# Editing a minibinder against a bacterial protein adenylyltransferase

The target is a bacterial protein adenylyltransferase.

Target sequence: MYPWAGQDRLQTAPNIAVSRGSVLFAHPRSIQKAIEHALKLGNDRRTMRKKPGEVMGYLAHGHPFLDGNGRTIMVIHSILAQRAGFSIDWAATDKTAYLQALTQELDAPGKGILDKYLEPYIRSAVSDLKEHIAAAKGLDGGKGETDTVRGSNDDPAIQAEYKQQQLKRDEQSKSG

Starting binder sequence: LTDRQWAERVRRFLDAVSAETRIRRRRYEAAGGGDPELPDAYQPIASFRWAFRQLLRDMERQLQ

The two are predicted to dock like this:
């Protein structure tokens, strides 16, 4: 097995800050906590049914790998949806429009942006979850770069950005 | 499905992915460890193993 295969950014790139637009993804030391938060919400079946886009936004913020995050997050989200009694018709979505809605959700979490985008694509639970996930993996990657290496996690300016973003995200999560 | 049945279903996914990871590791080692295409074959399966572990850990925590 490659030493880096299946390792998250804490193992593979602990000093690289990665963002989408102006929004930093989780610091490598916070990936586990970010994913645990998303799972707490998504494992609540009522919350998952009502707010599948919000749950996806928290998963995406975790951003565990340098590459392949989309397919990883999709696997988690698809299982959570199925457990909550529905699926999302990912094949019917437009990749560019989805990624734009996801970026807006990352910038303003919990405002319903990605929930609205996903609403027309909500379907019944599927009988073959493995095939459903395989069909959806085409949403991952491609040359349309949405991630930016922002700098070093050792840079005090970057450290300050993490702190300011966490305060902003904490304040936004109070409205609900 | 009950929460326990869902955890068992995710456990089965994790087991299947872990078995596939072992097969791909054996192929990599048999090829001398220098196959430039093997990272693409490993990284998707290893990320799915990571995902199922996260899900299962959380589901088992909720079952206590």
């Amino acid at each position: 097995m490659y030493p880096w295969a299946g390792q998250d950014r804490l193992q593979t790139a602990p000093n690289i800050a990665v963002s989408r637009g102006s929004v930093l993804f989780a610091h490598p030391r916070s990936i586990q906590k970010a994913i645990e938060h998303a799972l707490k919400l998504g494992n609540d079946r009522r919350t998952m049914r009502k707010k599948p886009g919000e749950v996806m936004g928290y998963l995406a913020h975790g951003h565990p790998f340098l590459d392949g995050n989309g397919r990883t997050i999709m696997v988690i989200h698809s299982i959570l949806a199925q457990r909550a009694g529905f699926s999302i018709d990912w094949a019917a979505t437009d990749k560019t429009a989805y990624l734009q809605a996801l970026t807006q959700e990352l910038d303003a979490p919990g405002k319903g942006i990605l929930d609205k985008y996903l609403e027309p694509y909500i379907r019944s639970a599927v009988s073959d979850l493995k095939e459903h996930i395989a069909a959806a993996k085409g949403l991952d990657g491609g040359k349309g770069e949405t991630d930016t290496v922002r700098g070093s996690n050792d840079d005090p300016a970057i450290q300050a950005e993490y702190k300011q973003q966490q305060l902003k995200r904490d304040e936004q999560s109070k409205s609900g | 499905l009950t929460d326990r049945q869902w955890a068992e279903r995710v456990r089965r996914f994790l087991d299947a992915v872990s078995a596939e990871t072992r097969i791909r590791r054996r192929r990599y080692e048999a090829a001398g460890g220098g196959d430039p295409e093997l990272p693409d074959a490993y990284q998707p399966i290893a990320s799915f193993r990571w995902a199922f572990r996260q899900l299962l850990r959380d589901m088992e925590r909720q079952l206590q």

Every structure and binding effect described here is a computed prediction, not a measurement.

## Round 1: Y42R

Y42, on the binder's second helix, rests against target M1 and Y2. Replacing it with arginine is predicted to be very harmful, and the starting design remains the running best. The variant has no reliable bound structure. Probably this end of the target suits a broad aromatic ring better than a flexible, charged chain.

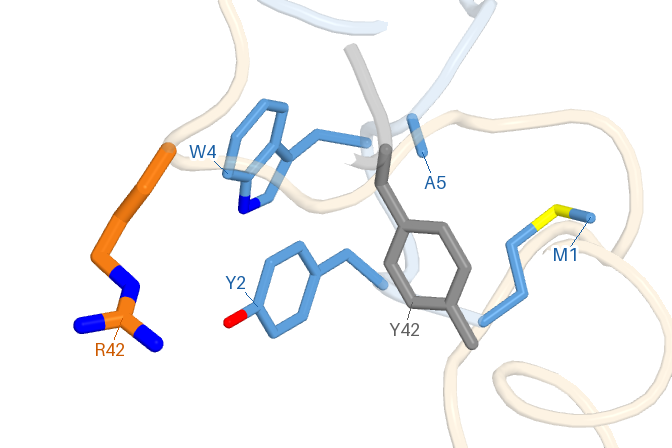
Y42R overlaid on the earlier pose, with the old side chain gray, the new one orange, and target M1, Y2, W4 and A5 blue. These views use one predicted model apiece and draw its polar contacts as dashes; the description keeps to bonds found in a majority of the models.

## Round 2: L55F

Further along helix 2, binder L55 sits against target I76, I79 and L80. Predicted affinity falls sharply with phenylalanine, so leucine stays. The variant cannot be placed with confidence. Both residues are hydrophobic, which points to shape: a rigid ring may not fit where a smaller, branched chain does.

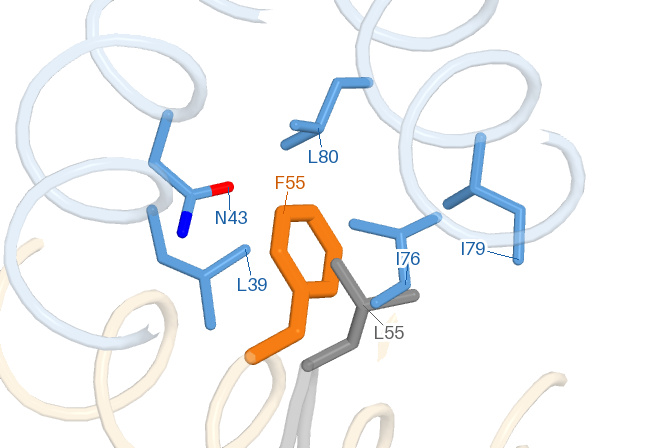
L55F overlaid on the earlier pose, near target L39, I76, I79 and L80.

## Round 3: Q43T/R57F

Both binder residues lie on helix 2, where Q43 grazes target W4, A5, G6, F65 and D67, and R57 just reaches target Q32. The calculation strongly disfavors the pair, and it is dropped. No dependable complex emerges, and such light contacts do not explain the loss. A β-branched threonine could strain the helix, or the lost charge could matter, but neither edit is tested alone.

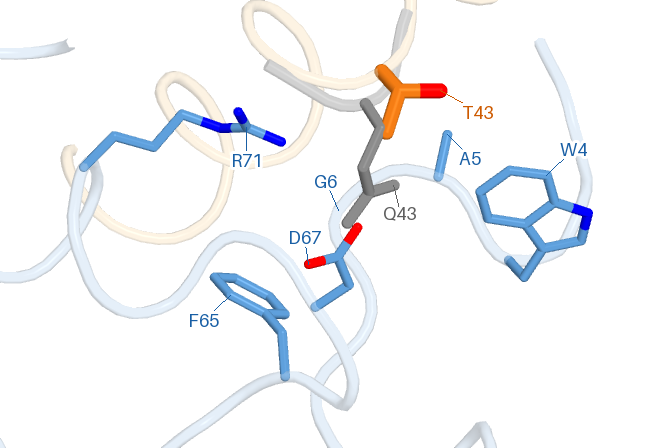
Q43T overlaid on the earlier pose, beside target W4, A5, G6, F65 and D67.

## Round 4: R25Q

R25, on the binder's first helix, leans on target M1. With glutamine, predicted affinity falls, and the running best is unchanged. The binding mode becomes uncertain. Glutamine is shorter and neutral, so reach or positive charge may be what this position needs.

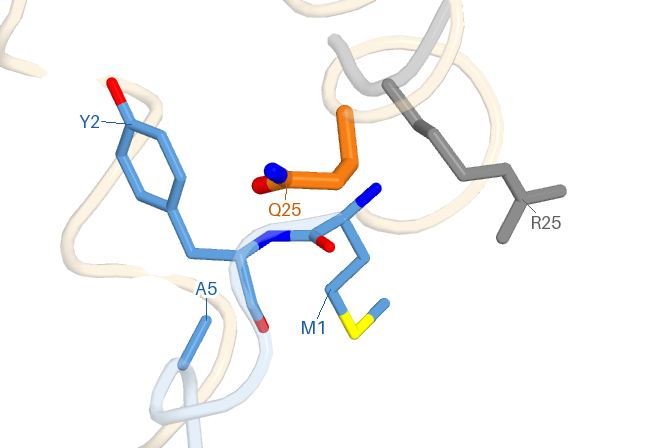
R25Q overlaid on the earlier pose, with target M1, Y2 and A5.

## Round 5: S47N

Binder S47, in helix 2, touches target F65 and hydrogen-bonds to target T72. Asparagine is predicted to be helpful and joins the running best.

N47 still touches target F65 but now bonds to the backbone of target D67. Its longer amide plausibly reaches a loop that serine cannot. Elsewhere, binder W50 trades target T72 for D8, and binder L55 loses target I76 and L80, so the interface adjusts beyond the edited site.

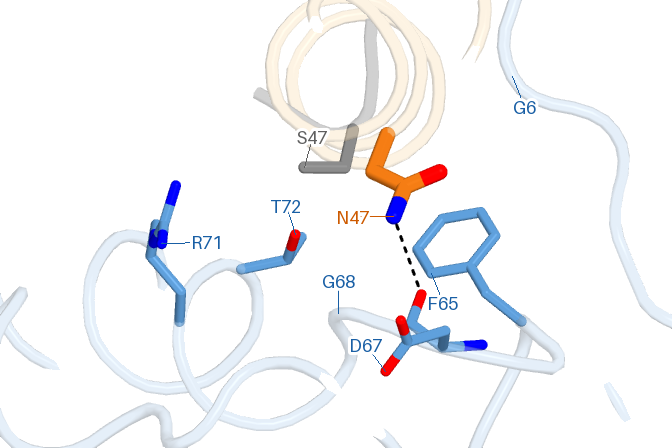
S47N among target G6, F65, D67 and T72.

## Round 6: P39R

P39 lies near the start of binder helix 2, against target W4. Predicted affinity rises steeply, and arginine is carried forward.

R39 lies against target Y2, while binder F13 shifts from target I79 to K130. No salt bridge appears, and these contacts hardly explain so large a gain. Relief from proline's backbone constraint may count for more than the new side chain.

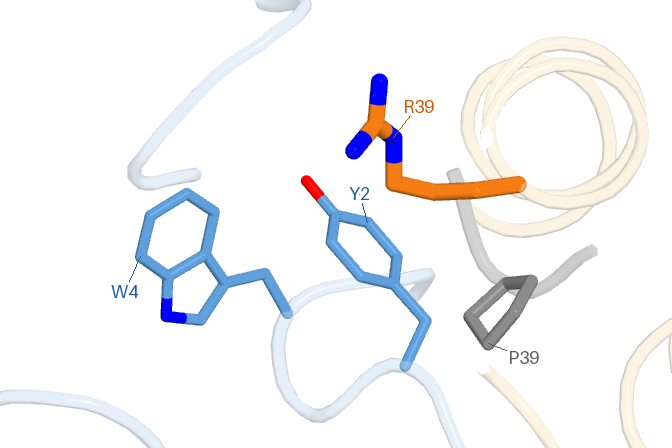
P39R beside target Y2 and W4.

## Round 7: T2S

T2, in the binder's opening loop, only brushes target R45. Serine is predicted to be harmless but no improvement, so threonine stays. S2 makes the same glancing contact, suggesting that threonine's methyl group does little here.

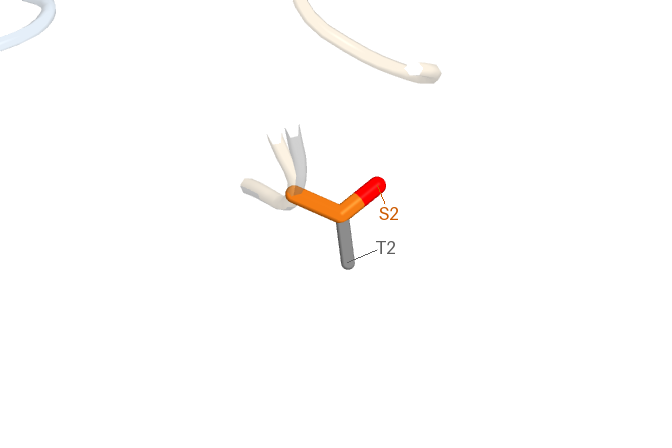
T2S, with no target residue near enough to draw.

## Round 8: W50I

Binder W50 extends from the middle of helix 2 across target D8, I35, P64 and F65. Isoleucine is heavily disfavored by the calculation and is not kept. No trustworthy pose remains. A compact aliphatic group probably cannot span the target's loops and helix as the indole ring does.

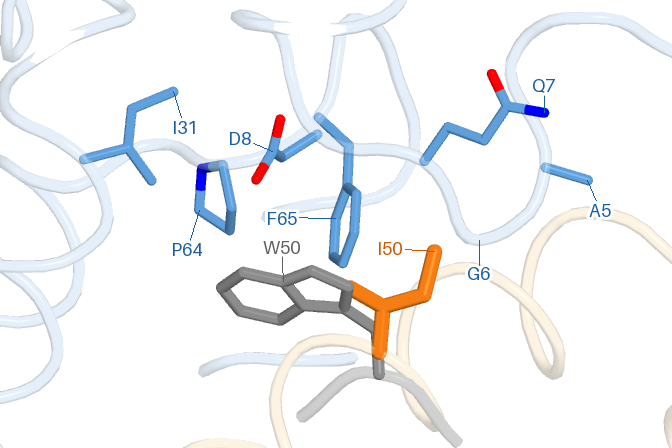
W50I overlaid on the earlier pose, near target D8, I31, P64 and F65.

## Round 9: N47I

In the running best, binder N47 contacts target F65 and hydrogen-bonds to the backbone of target G6 and D67. Predicted affinity drops a long way, so asparagine is retained. The variant's placement is unreliable, but an isoleucine side chain cannot form those bonds and would likely cover polar backbone groups without satisfying them.

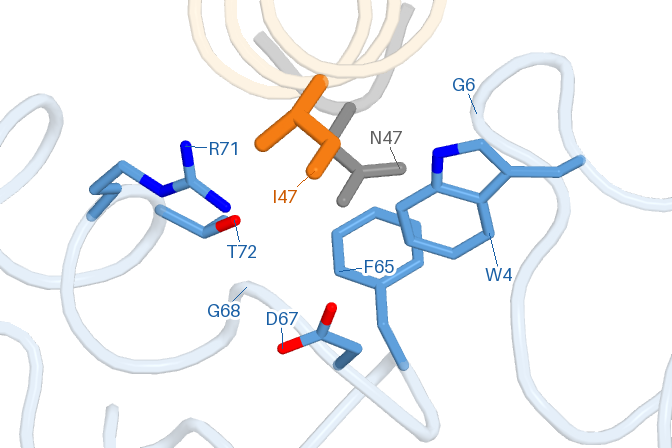
N47I with target G6, F65, D67 and T72.

## Round 10: F48L/D58S

On binder helix 2, F48 covers target R71, T72 and V75, while D58 touches target L39 and hydrogen-bonds to target N43. The calculation favors this pair, which becomes the running best.

L48 keeps only target V75, and S58 preserves aspartate's contacts. Binder R61 gains a salt bridge to target E36, and binder Q62 bonds to the backbone of target N43. Less bulk at 48 might let the helix settle, or removing the charge at 58 might free R61. The two contributions cannot be separated.

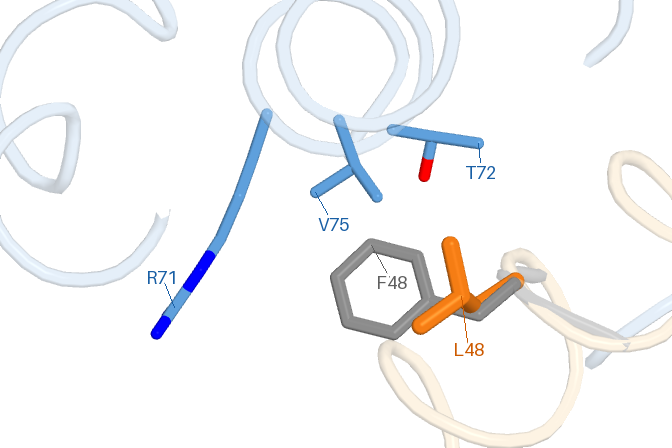
F48L against target R71, T72 and V75.

## Round 11: F13W

From helix 1, binder F13 meets target I79, L129 and K130. Tryptophan leaves predicted affinity about level, and phenylalanine stays. W13 retains only target I79, so the other contacts may be dispensable, or the larger ring may compensate for them.

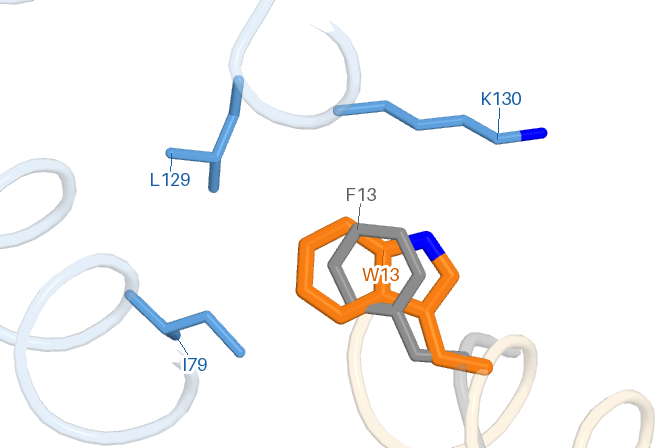
F13W near target I79, L129 and K130.

## Round 12: T2S/R25K/R39A

Binder T2 and R25 only skim target R45 and M1, respectively, while binder R39 rests on target Y2. Together the edits are predicted to be harmless, with no real gain, and none is adopted.

S2 still skims target R45, K25 has no consistent contact, and A39 still reaches target Y2. This supports the idea that round 6 owed its gain to losing proline, although effects within a combination could cancel.

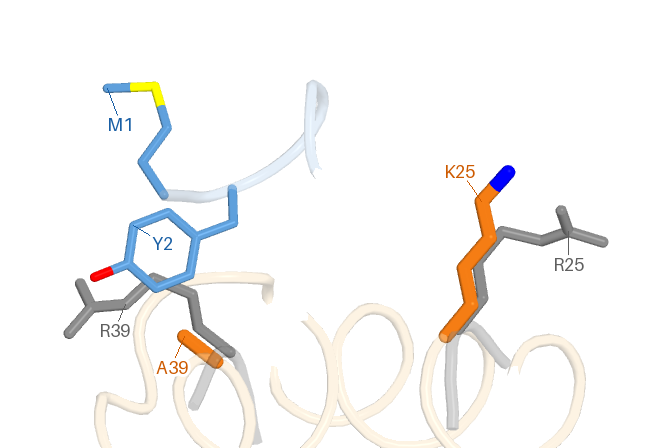
R39A and R25K with target M1 and Y2.

## Round 13: E29V

E29, on binder helix 1, makes marginal contact with target M1. The calculation is essentially indifferent to valine, so glutamate remains. V29 finds no stable partner, and binder Y42 loses contact with target Y2. Position 29 seems to contribute little in this design.

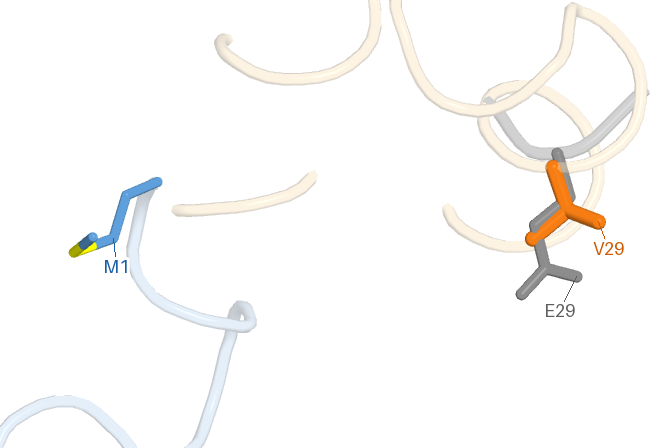
E29V beside target M1.

## Round 14: W50K

Binder W50 now nestles among target D8, I31, I35, P64 and F65. Lysine is predicted to be severely harmful and is discarded. No convincing complex is modelled. Lysine could in principle pair with target D8, but this result and W50I both suggest that the site needs a wide, flat ring.

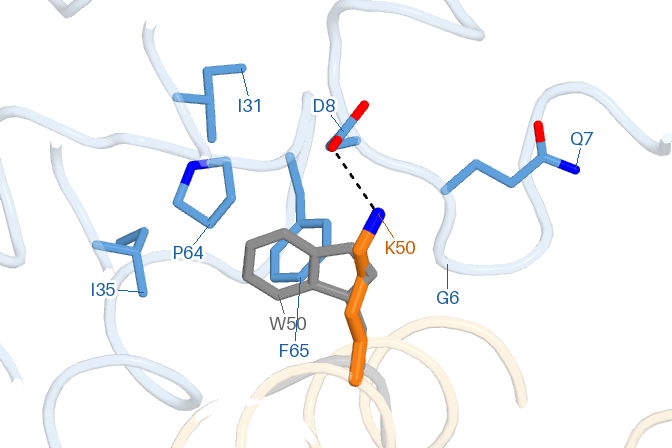
W50K among target D8, I31, I35, P64 and F65.

## Round 15: Y28F/P44F/F52L

Y28, on binder helix 1, touches target Y2. On helix 2, P44 currently has no steady partner, and F52 contacts target I76 and I79. Predicted affinity rises, and all three edits enter the running best.

F28 reaches target Y2 and W4, F44 lies against target R71, V75 and I133, and L52 keeps target I76. Binder E29 also gains a hydrogen bond to target Y2. Swapping a helical proline for a ring that fills unused space is an attractive explanation, but no variant isolates it.

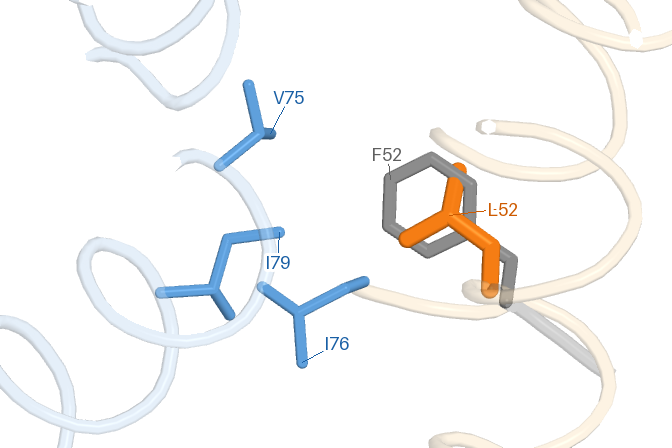
F52L near target V75, I76 and I79.

## Round 16: R25K

Binder R25 now lies against target Y2. Predicted affinity hardly moves with lysine, and arginine stays. K25 keeps that contact, while binder D40 comes close to the like-charged target D140 at no evident cost. Set beside R25Q, this suggests that either long, positive side chain will serve.

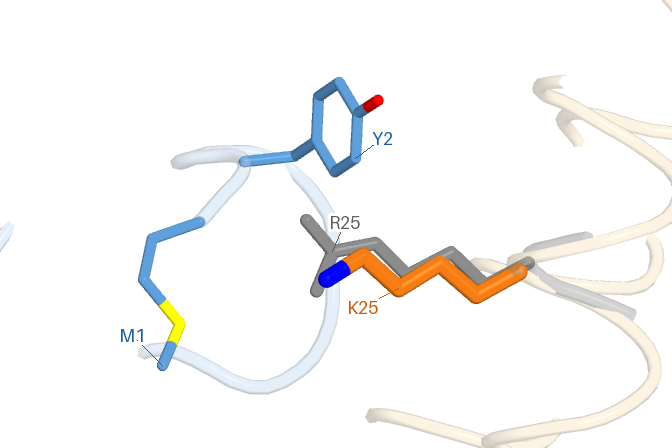
R25K with target M1 and Y2.

## What this target wants from a binder

The overall best design comes from round 15 and carries Y28F/P39R/P44F/S47N/F48L/F52L/D58S. Its predicted binding is far better than that of the starting design.

Final binder sequence: LTDRQWAERVRRFLDAVSAETRIRRRRFEAAGGGDPELRDAYQFIANLRWALRQLLRSMERQLQ

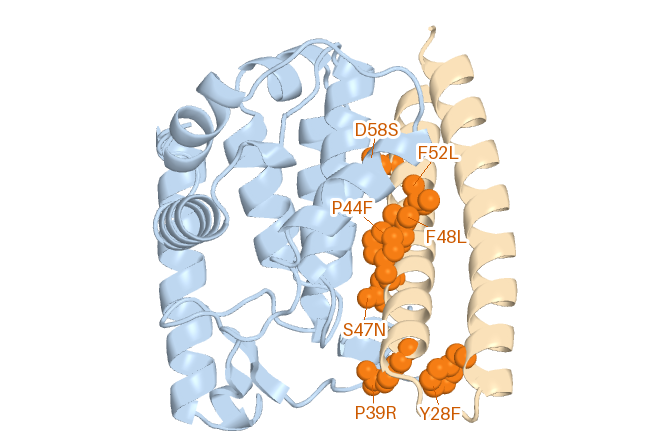
The final complex, with the target pale blue, the binder pale orange, and side chains that differ from the start as orange spheres.

The predictions favor an interface carried mainly by binder helix 2. They prefer tryptophan at 50 against target P64 and F65, asparagine at 47 bonding to the backbone of target G6 and D67, and tyrosine at 42 against the target's N-terminal segment.

Along the target's hydrophobic V75, I76 and I79, they favor leucine at binder position 55. Binder F44, L48 and L52 also suit this surface, though, like F28 and S58, they are supported only in combination. Binder position 25 appears to want a long, positive side chain, whereas positions 2, 13 and 29 tolerate the replacements tried.

On the binder, the calculations argue against proline at 39, arginine at 42, isoleucine at 47, isoleucine or lysine at 50, phenylalanine at 55, glutamine at 25, and the Q43T/R57F pair.